# Shaping a minibinder against a flavin reductase family protein

The surface covered by this binder is a stretch of β-strands and adjoining loops on a flavin reductase family protein from Hyphomicrobiales. It is largely hydrophobic, with polar and charged residues around it.

Target sequence: MTMTVMPQGFPSMDDAQFRAAMRQLAAGVAVVTTVDGGRRYGITVTSAASVSEDPPLISIGVNKQSWICDALMRSRTFCISILGASQRDIAVGFSRLPRESRFDAGEWTTLATGAPALVGAPAIFDCELFTSVEVKTHHLVIGRILTTRTADSAPLIYRDRKYLTVNEMAD

Starting binder, 65 residues: GKEEVDKLFDELIALLDAGKVDEAVKKLVKAAENMTPEEKAYLAQKFGESGHKYAKIMIKVIAMS

Modelled complex:
């Protein structure tokens, strides 16, 4: 994507038009987890993105008011589990269930950090906190990836307020 | 202006080269408070052209600012 300086005088975009366009961006769905004081924390995100291969860095955006935010900053560790199509109920649960119930669904393990990692997820990134910065309503959280795991499963996709999966294109 | 953004870029790169990533991102957030959208886009472009291993962090901070 080209970052072009906009000339002065362009009309401002209507908020509704902006949101409608943004909903068309398909994104992978992940859960971000940590453990702090023996308690597990987790939220659903669609913001996971590669940052660097060397050092191996991945980013997430975390709303400042999210219940995981302070726990993640204290523990300085977290795990990103990229969800598979069969794991949609985990994504929904981490958004809607009472905090105490979020980890009741799914099978969870730990890797290097002790943060919960979702068994069977297509990809898992177990991270130590590399840096974080507060920008407006969010923290940009950068993790150094310590351990990864993969599984052969179709990804869960979020677009236009819907959970979707993918099929291999024919021929 | 452009000259001021070029100076900021050089200062940020120096911090990143020294491994002071936390200091660089904090400096960028503060500087961005007073930057026009055009200046932010120019700074993001300079980071994108730099190929620096931490450039993507800086670009994300600019975009969120």
């Amino acid at each position: 994507m080209t970052m072009t300086v906009m000339p002065q005088g362009f009309p401002s975009m209507d908020d509704a038009q902006f949101r409608a366009a943004m909903r068309q961006l398909a994104a992978g769905v992940a859960v971000v987890t940590t453990v702090d004081g023996g308690r597990r924390y987790g939220i659903t995100v669609t913001s996971a993105a590669s940052v660097s291969e060397d050092p191996p860095l991945i980013s997430i955006g975390v709303n400042k008011q999210s219940w995981i935010c302070d726990a993640l900053m204290r523990s300085r560790t977290f795990c990103i589990s990229i969800l598979g199509a069969s794991q949609r109920d985990i994504a929904v649960g981490f958004s809607r269930l009472p905090r105490e119930s979020r980890f009741d669904a799914g099978e969870w393990t730990t890797l290097a950090t002790g943060a919960p990692a979702l068994v069977g997820a297509p990809a898992i990134f177990d991270c130590e906190l590399f840096t974080s910065v507060e920008v407006k309503t969010h923290h940009l959280v950068i993790g150094r990836i310590l351990t990864t795991r993969t599984a052969d499963s179709a990804p869960l996709i979020y677009r236009d307020r819907k959970y979707l999966t993918v099929n291999e294109m024919a021929d | 202006g452009k000259e001021e953004v070029d100076k900021l870029f050089d200062e940020l790169i120096a911090l990143l080269d020294a491994g002071k990533v936390d200091e660089a991102v904090k400096k960028l957030v503060k500087a961005a408070e007073n930057m026009t959208p055009e200046e932010k886009a120019y700074l993001a472009q300079k980071f994108g052209e730099s190929g620096h291993k931490y450039a993507k962090i800086m670009i994300k901070v600019i975009a969120m600012s």

Binder helix 2 sets V21 against target F130, and V25 and V29 against target V133, while D22 hydrogen-bonds to target T131. In a binder loop, Y54 rests on target P55, L57 and F130. Helix 4 contributes K56, I57, K60 and M64, which together cover target V51, S59, V135, L140 and I142. The backbone of binder S65 hydrogen-bonds to target K136.

All structures and shifts in binding described here are computed, and none is confirmed by measurement. Each mutant is built on the running best and compared with it, and changes always refer to the binder.

## V25A

Were the binder to take on V25A, the predicted result would be a large improvement in binding. Alanine in helix 2 still packs against target V133, as valine does, and binder K60 gains contact with target V51. The smaller side chain may let the binder settle more snugly, and alanine also suits a helix better than β-branched valine. This mutant becomes the running best.

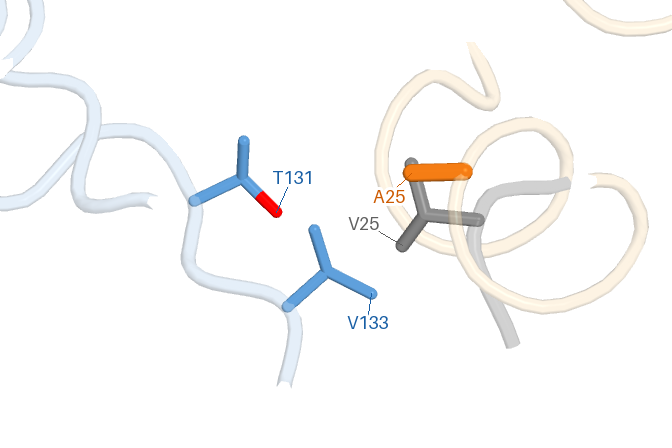
V25A beside target T131 and V133, with the old side chain gray, the new one orange and target residues blue. Throughout, dashed lines are the polar contacts of just the one model drawn; the text follows the consensus of the predictions, so the two can differ.

## D22S, K53R and V61I

With D22S, K53R and V61I installed, the binder is predicted to be superior. Binder K53 only grazes the target, whereas arginine forms a salt bridge with target D54, hydrogen-bonds to its backbone and rests on P55. Arginine's broad guanidinium group is well suited to engaging several partners at once.

In helix 4, the extra carbon of I61 turns a glancing contact into packing against target V133. Meanwhile, position 22 gives up its hydrogen bond to target T131, and binder K60 leaves target V51. No single change can take the credit, and all three are carried forward.

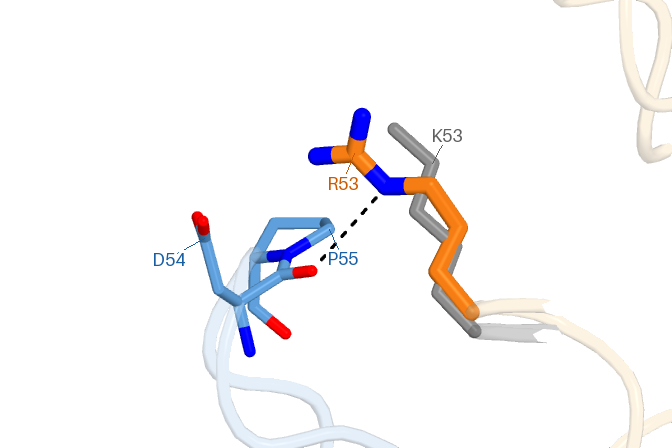
K53R with target D54 and P55.

## E39D

Should the binder carry E39D, its predicted affinity will hold about steady. Position 39 lies in helix 3, where neither acid makes lasting contact with the target. Shortening it while keeping the charge appears to matter little, and the running best keeps E39.

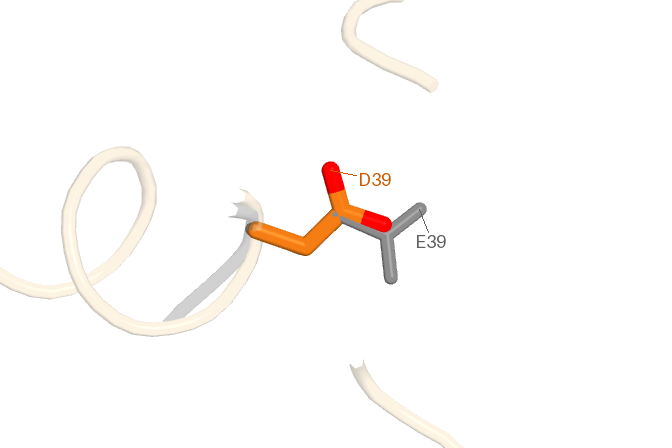
E39D, with no target residue near enough to draw.

## K26N, R53M and I61T

Applied to the running best, K26N, R53M and I61T strongly disfavor binding in the prediction. Neutral methionine loses the salt bridge and hydrogen bond to target D54, along with the packing on P55. Smaller, more polar T61 only brushes target V133, as position 26 in helix 2 does both before and after. Binder K60 regains target V51, but the losses at 53 and 61 probably outweigh that. The set is dropped.

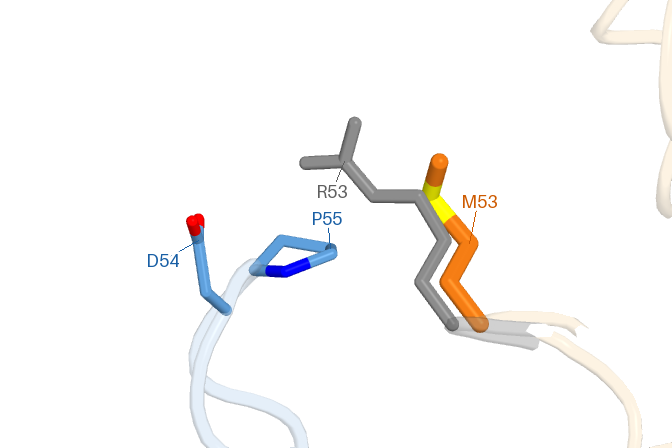
R53M next to target D54 and P55.

## I57Y and M64I

The short version for I57Y and M64I: likely much worse binding, by computation. In the running best, I57 fits against target V51 and I142, and M64 lies on target V135 and L140. The mutant has no reliable modelled placement, so its contacts are unknown. Tyrosine may be too bulky, or branched isoleucine may lack methionine's reach. Neither change is kept.

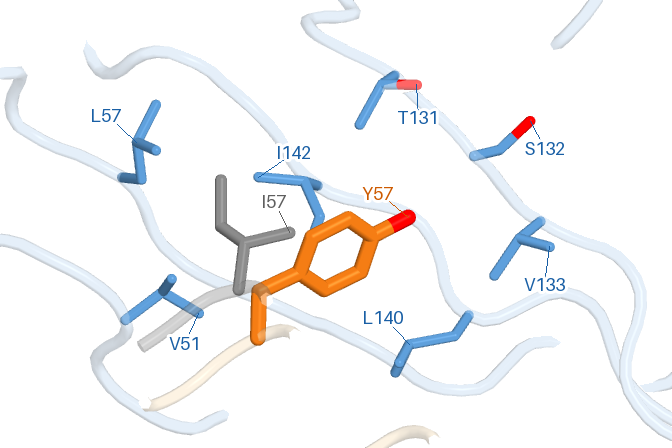
I57Y among target residues including V51, V133, L140 and I142.

## A25L, R53K and M64R

Were the binder to take on A25L, R53K and M64R, the expected result would be a large loss of binding. L25 no longer packs on target V133. K53 keeps the hydrogen bond to the backbone of target D54 but loses the salt bridge and P55. R64 brings a charge to the hydrophobic target V135 and L140, and hardly engages them.

The binder also appears to shift. Its Y54 moves from target P55 and F130 to V51 and S52, its K56 leaves target V51, and its S22 meets target T131. The running best stands.

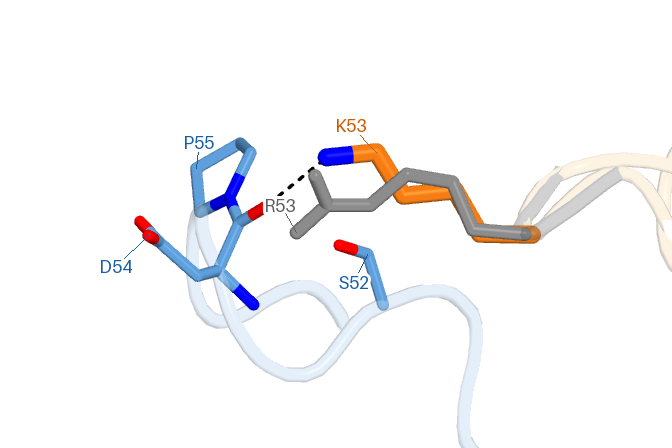
R53K near target S52, D54 and P55, with the old binder laid onto the new pose.

## R53E and K60R

With R53E and K60R installed, the binder is computed to be far inferior. R60 still packs on target L140, and it hydrogen-bonds to target S59 and the backbone of S50. Glutamate at 53, however, puts a negative charge near target D54 and loses arginine's bonds there. That reversal is the likelier culprit, although K60R is not tested alone. New hydrogen bonds need not mean a better design, and both changes are discarded.

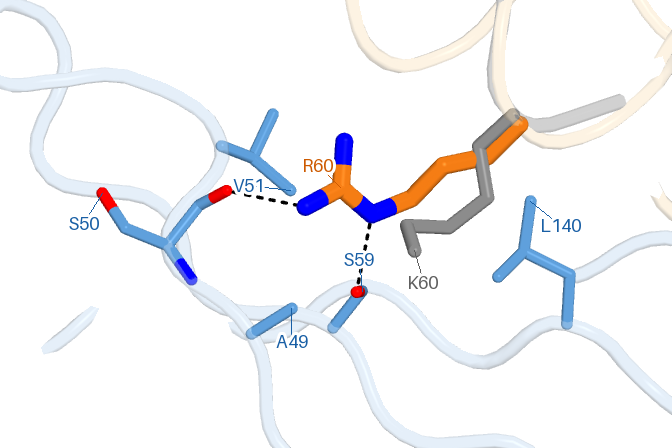
K60R with target S50, V51, S59 and L140.

## K60N

Should the binder carry K60N, its predicted affinity will fall sharply. Lysine packs against target S59 and L140, while asparagine retains only L140. Lysine is a long hydrocarbon stem as well as a charge, and a short amide may cover this surface less well. The contacts do not separate length from charge. K60 stays.

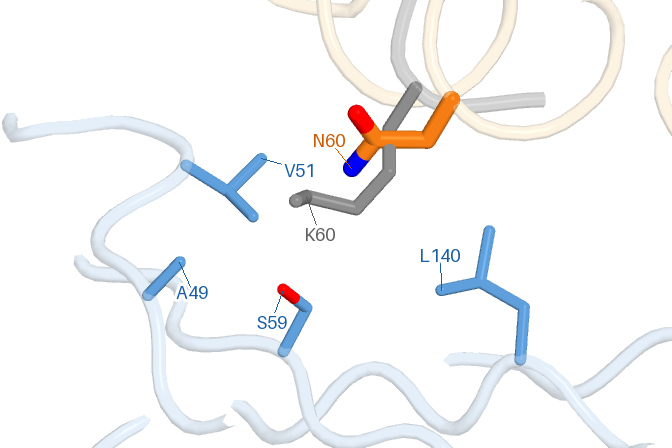
K60N facing target V51, S59 and L140.

## R53H, K56M and S65N

Applied to the running best, R53H, K56M and S65N are predicted to disfavor binding heavily. No dependable arrangement of the complex emerges. The changes replace the arginine paired with target D54, the lysine resting on target V51 and a terminal serine that now only skims the target. Losing the salt bridge is a plausible cause, but the effects cannot be separated. None is retained.

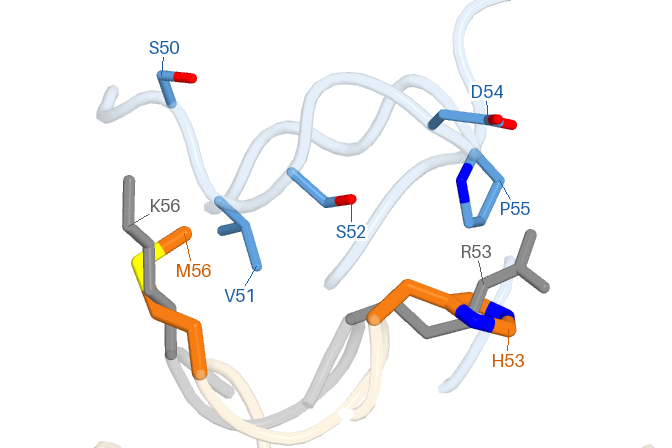
R53H and K56M near target V51, S52, D54 and P55.

## R53Y, K60V and S65E

The short version for R53Y, K60V and S65E: far weaker predicted binding. The binder's position is uncertain, leaving only chemistry to reason from. Tyrosine cannot form a salt bridge with target D54, and valine lacks lysine's reach toward target L140. E65 might in principle attract target K136, but nothing shows that it does. The mutant is set aside.

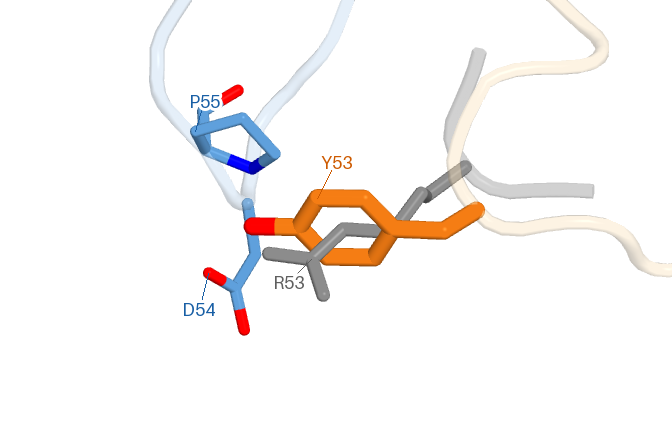
R53Y alongside target D54 and P55.

## A25I and I57L

Were the binder to take on A25I and I57L, the computed result would be a severe loss of binding. There is no trustworthy model of how it sits. Isoleucine returns branched bulk to the spot facing target V133, where alanine outperforms valine. Leucine at 57 moves a branch point, which could spoil the fit against target V51 and I142. The running best keeps A25 and I57.

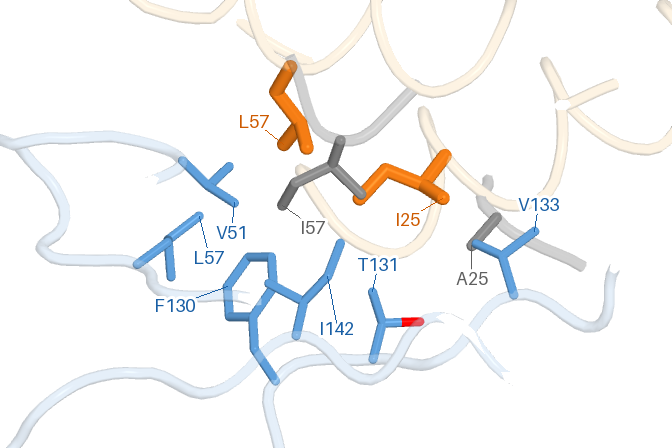
A25I and I57L with target V51, F130, V133 and I142.

## K26V, R53S and K56V

With K26V, R53S and K56V installed, the binder is expected to be much inferior. Its placement cannot be resolved. Serine is short and uncharged, so it is unlikely to replace arginine at target D54, and valine shortens the side chain lying on target V51. Position 26 has little contact to lose. All three changes are left behind.

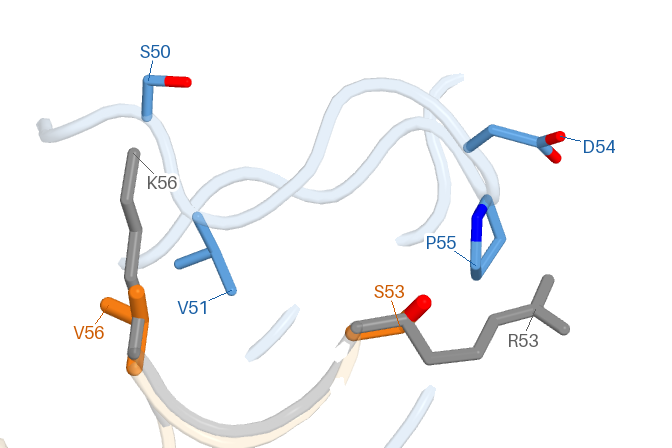
R53S and K56V beside target V51, D54 and P55.

## R53I, Y54K and K60P

Should the binder carry R53I, Y54K and K60P, its modelled affinity will drop steeply. No credible pose is found, and each change offers a possible reason. Isoleucine removes the charge facing target D54, and lysine replaces the ring that covers target P55, L57 and F130. Proline, lacking a backbone NH, may distort helix 4. The running best is unchanged.

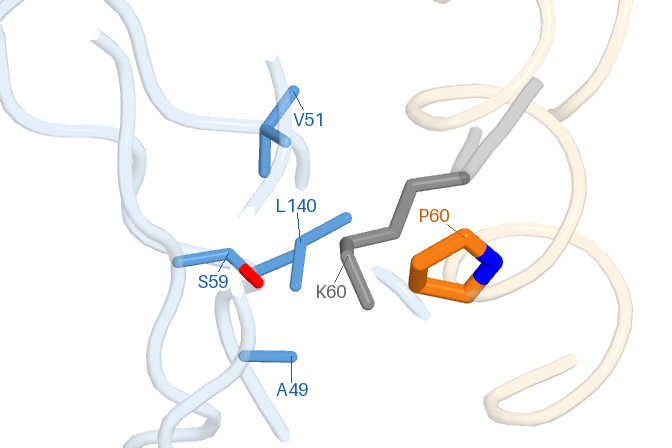
K60P near target V51, S59 and L140.

## R53H

Applied alone to the running best, R53H strongly disfavors predicted binding. Histidine merely brushes target S52, D54 and P55, without arginine's salt bridge, hydrogen bond or packing. It is shorter and mostly neutral, which suggests that this site needs both reach and positive charge. This single change shows that losing R53 can be costly by itself, and it may help explain the earlier mutants that replace it. R53 stays.

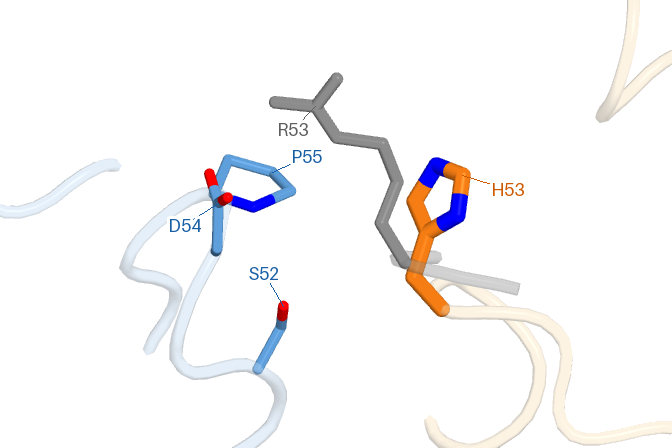
R53H with target S52, D54 and P55.

## A25L and K60A

The short version for A25L and K60A: likely much poorer binding, as computed. The complex is too uncertain for its contacts to be read. Leucine may crowd target V133, while alanine removes the stem that lies on target S59 and L140. The pair is not carried forward.

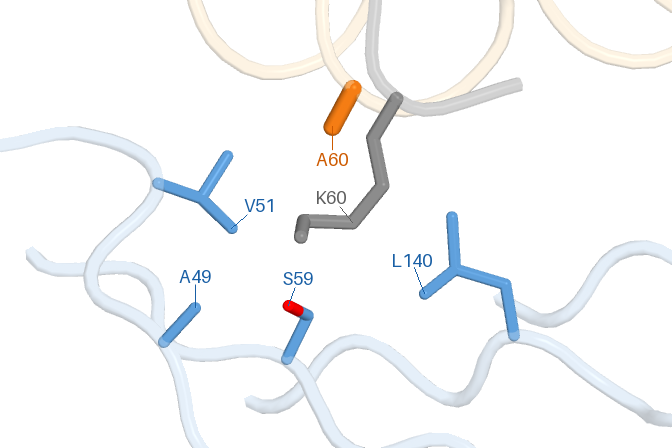
K60A opposite target V51, S59 and L140.

## A25L

Were the binder to take on A25L alone, the predicted result would be a loss of binding, though milder than in the combinations containing it. Unlike alanine, leucine makes only glancing contact with target V133, and it skims T131 and I142. Binder Y54 loses target P55 and F130, and binder K56 loses target V51. Binder S22 and I57 gain target T131 and L140, respectively. Extra bulk at 25 seems to nudge the whole binder out of place, so A25 remains.

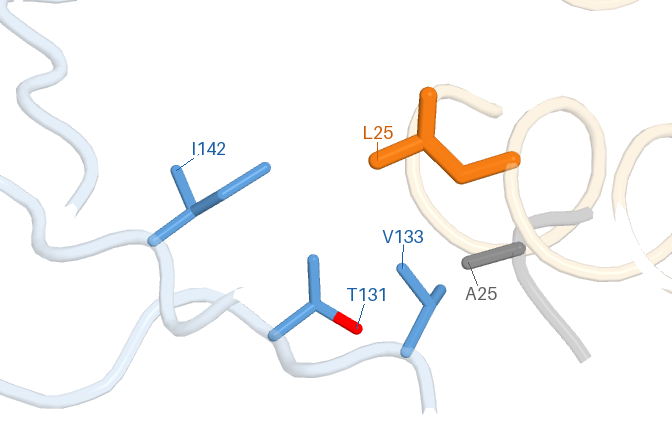
A25L against target T131, V133 and I142.

## R53W and K56D

With R53W and K56D installed, the binder is predicted to be far inferior. It takes up no well-defined position. Tryptophan offers size but no charge for target D54, and aspartate puts a short acid where lysine's stem meets hydrophobic target V51. Either could contribute, and neither is kept.

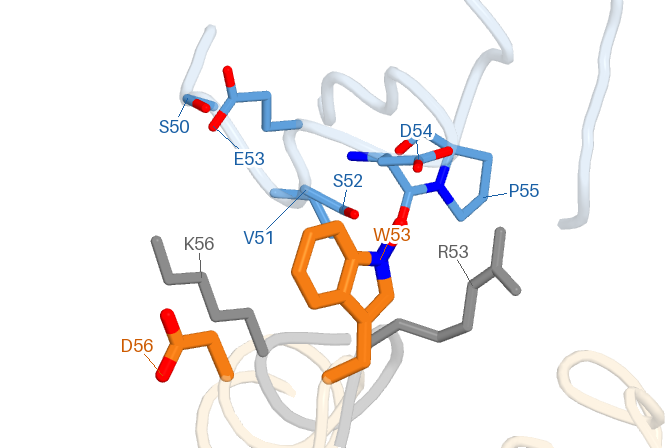
R53W and K56D near target V51, E53, D54 and P55.

## K20N and A63D

Should the binder carry K20N and A63D, its predicted affinity will rise. Position 20, in a loop, and position 63, in helix 4, make no lasting target contact before or after. Binder K60 even loses its packing on target S59, so that contact appears dispensable. The binder becomes more negative, but the contacts do not explain the gain. Both changes are kept.

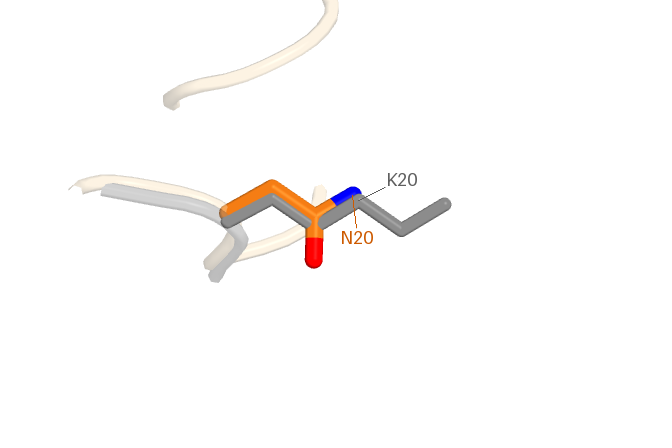
K20N, with no target residue within drawing range.

## What this target wants from a binder

The overall best design carries K20N, D22S, V25A, K53R, V61I and A63D. Its predicted binding is far better than the starting binder's, and its interface is modelled with confidence.

Final sequence: GKEEVDKLFDELIALLDAGNVSEAAKKLVKAAENMTPEEKAYLAQKFGESGHRYAKIMIKIIDMS

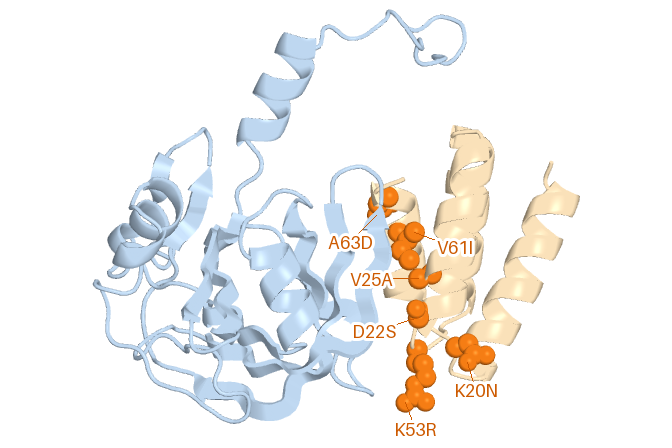
The final complex, with the target pale blue, the binder pale orange and side chains that differ from the start as orange spheres.

The predictions favor a closely fitted hydrophobic interface. Binder V21 covers target F130, and A25, V29 and I61 gather around target V133. Binder Y54 spans target P55, L57 and F130, I57 meets target V51 and I142, and M64 covers target V135 and L140. The lysines at 56 and 60 lie on target V51 and L140. Support for these individual choices varies, since V21 and V29 are never changed, and 54, 56, 57, 61 and 64 change only in combination.

Single changes give the clearest guidance: the predictions favor a small alanine at 25, a long lysine at 60, and an arginine at 53 to pair with target D54. They argue against bulk at 25, a short side chain at 60, and a neutral or acidic residue at 53. More tentatively, they discourage polar or charged replacements for the hydrophobic residues at 61 and 64.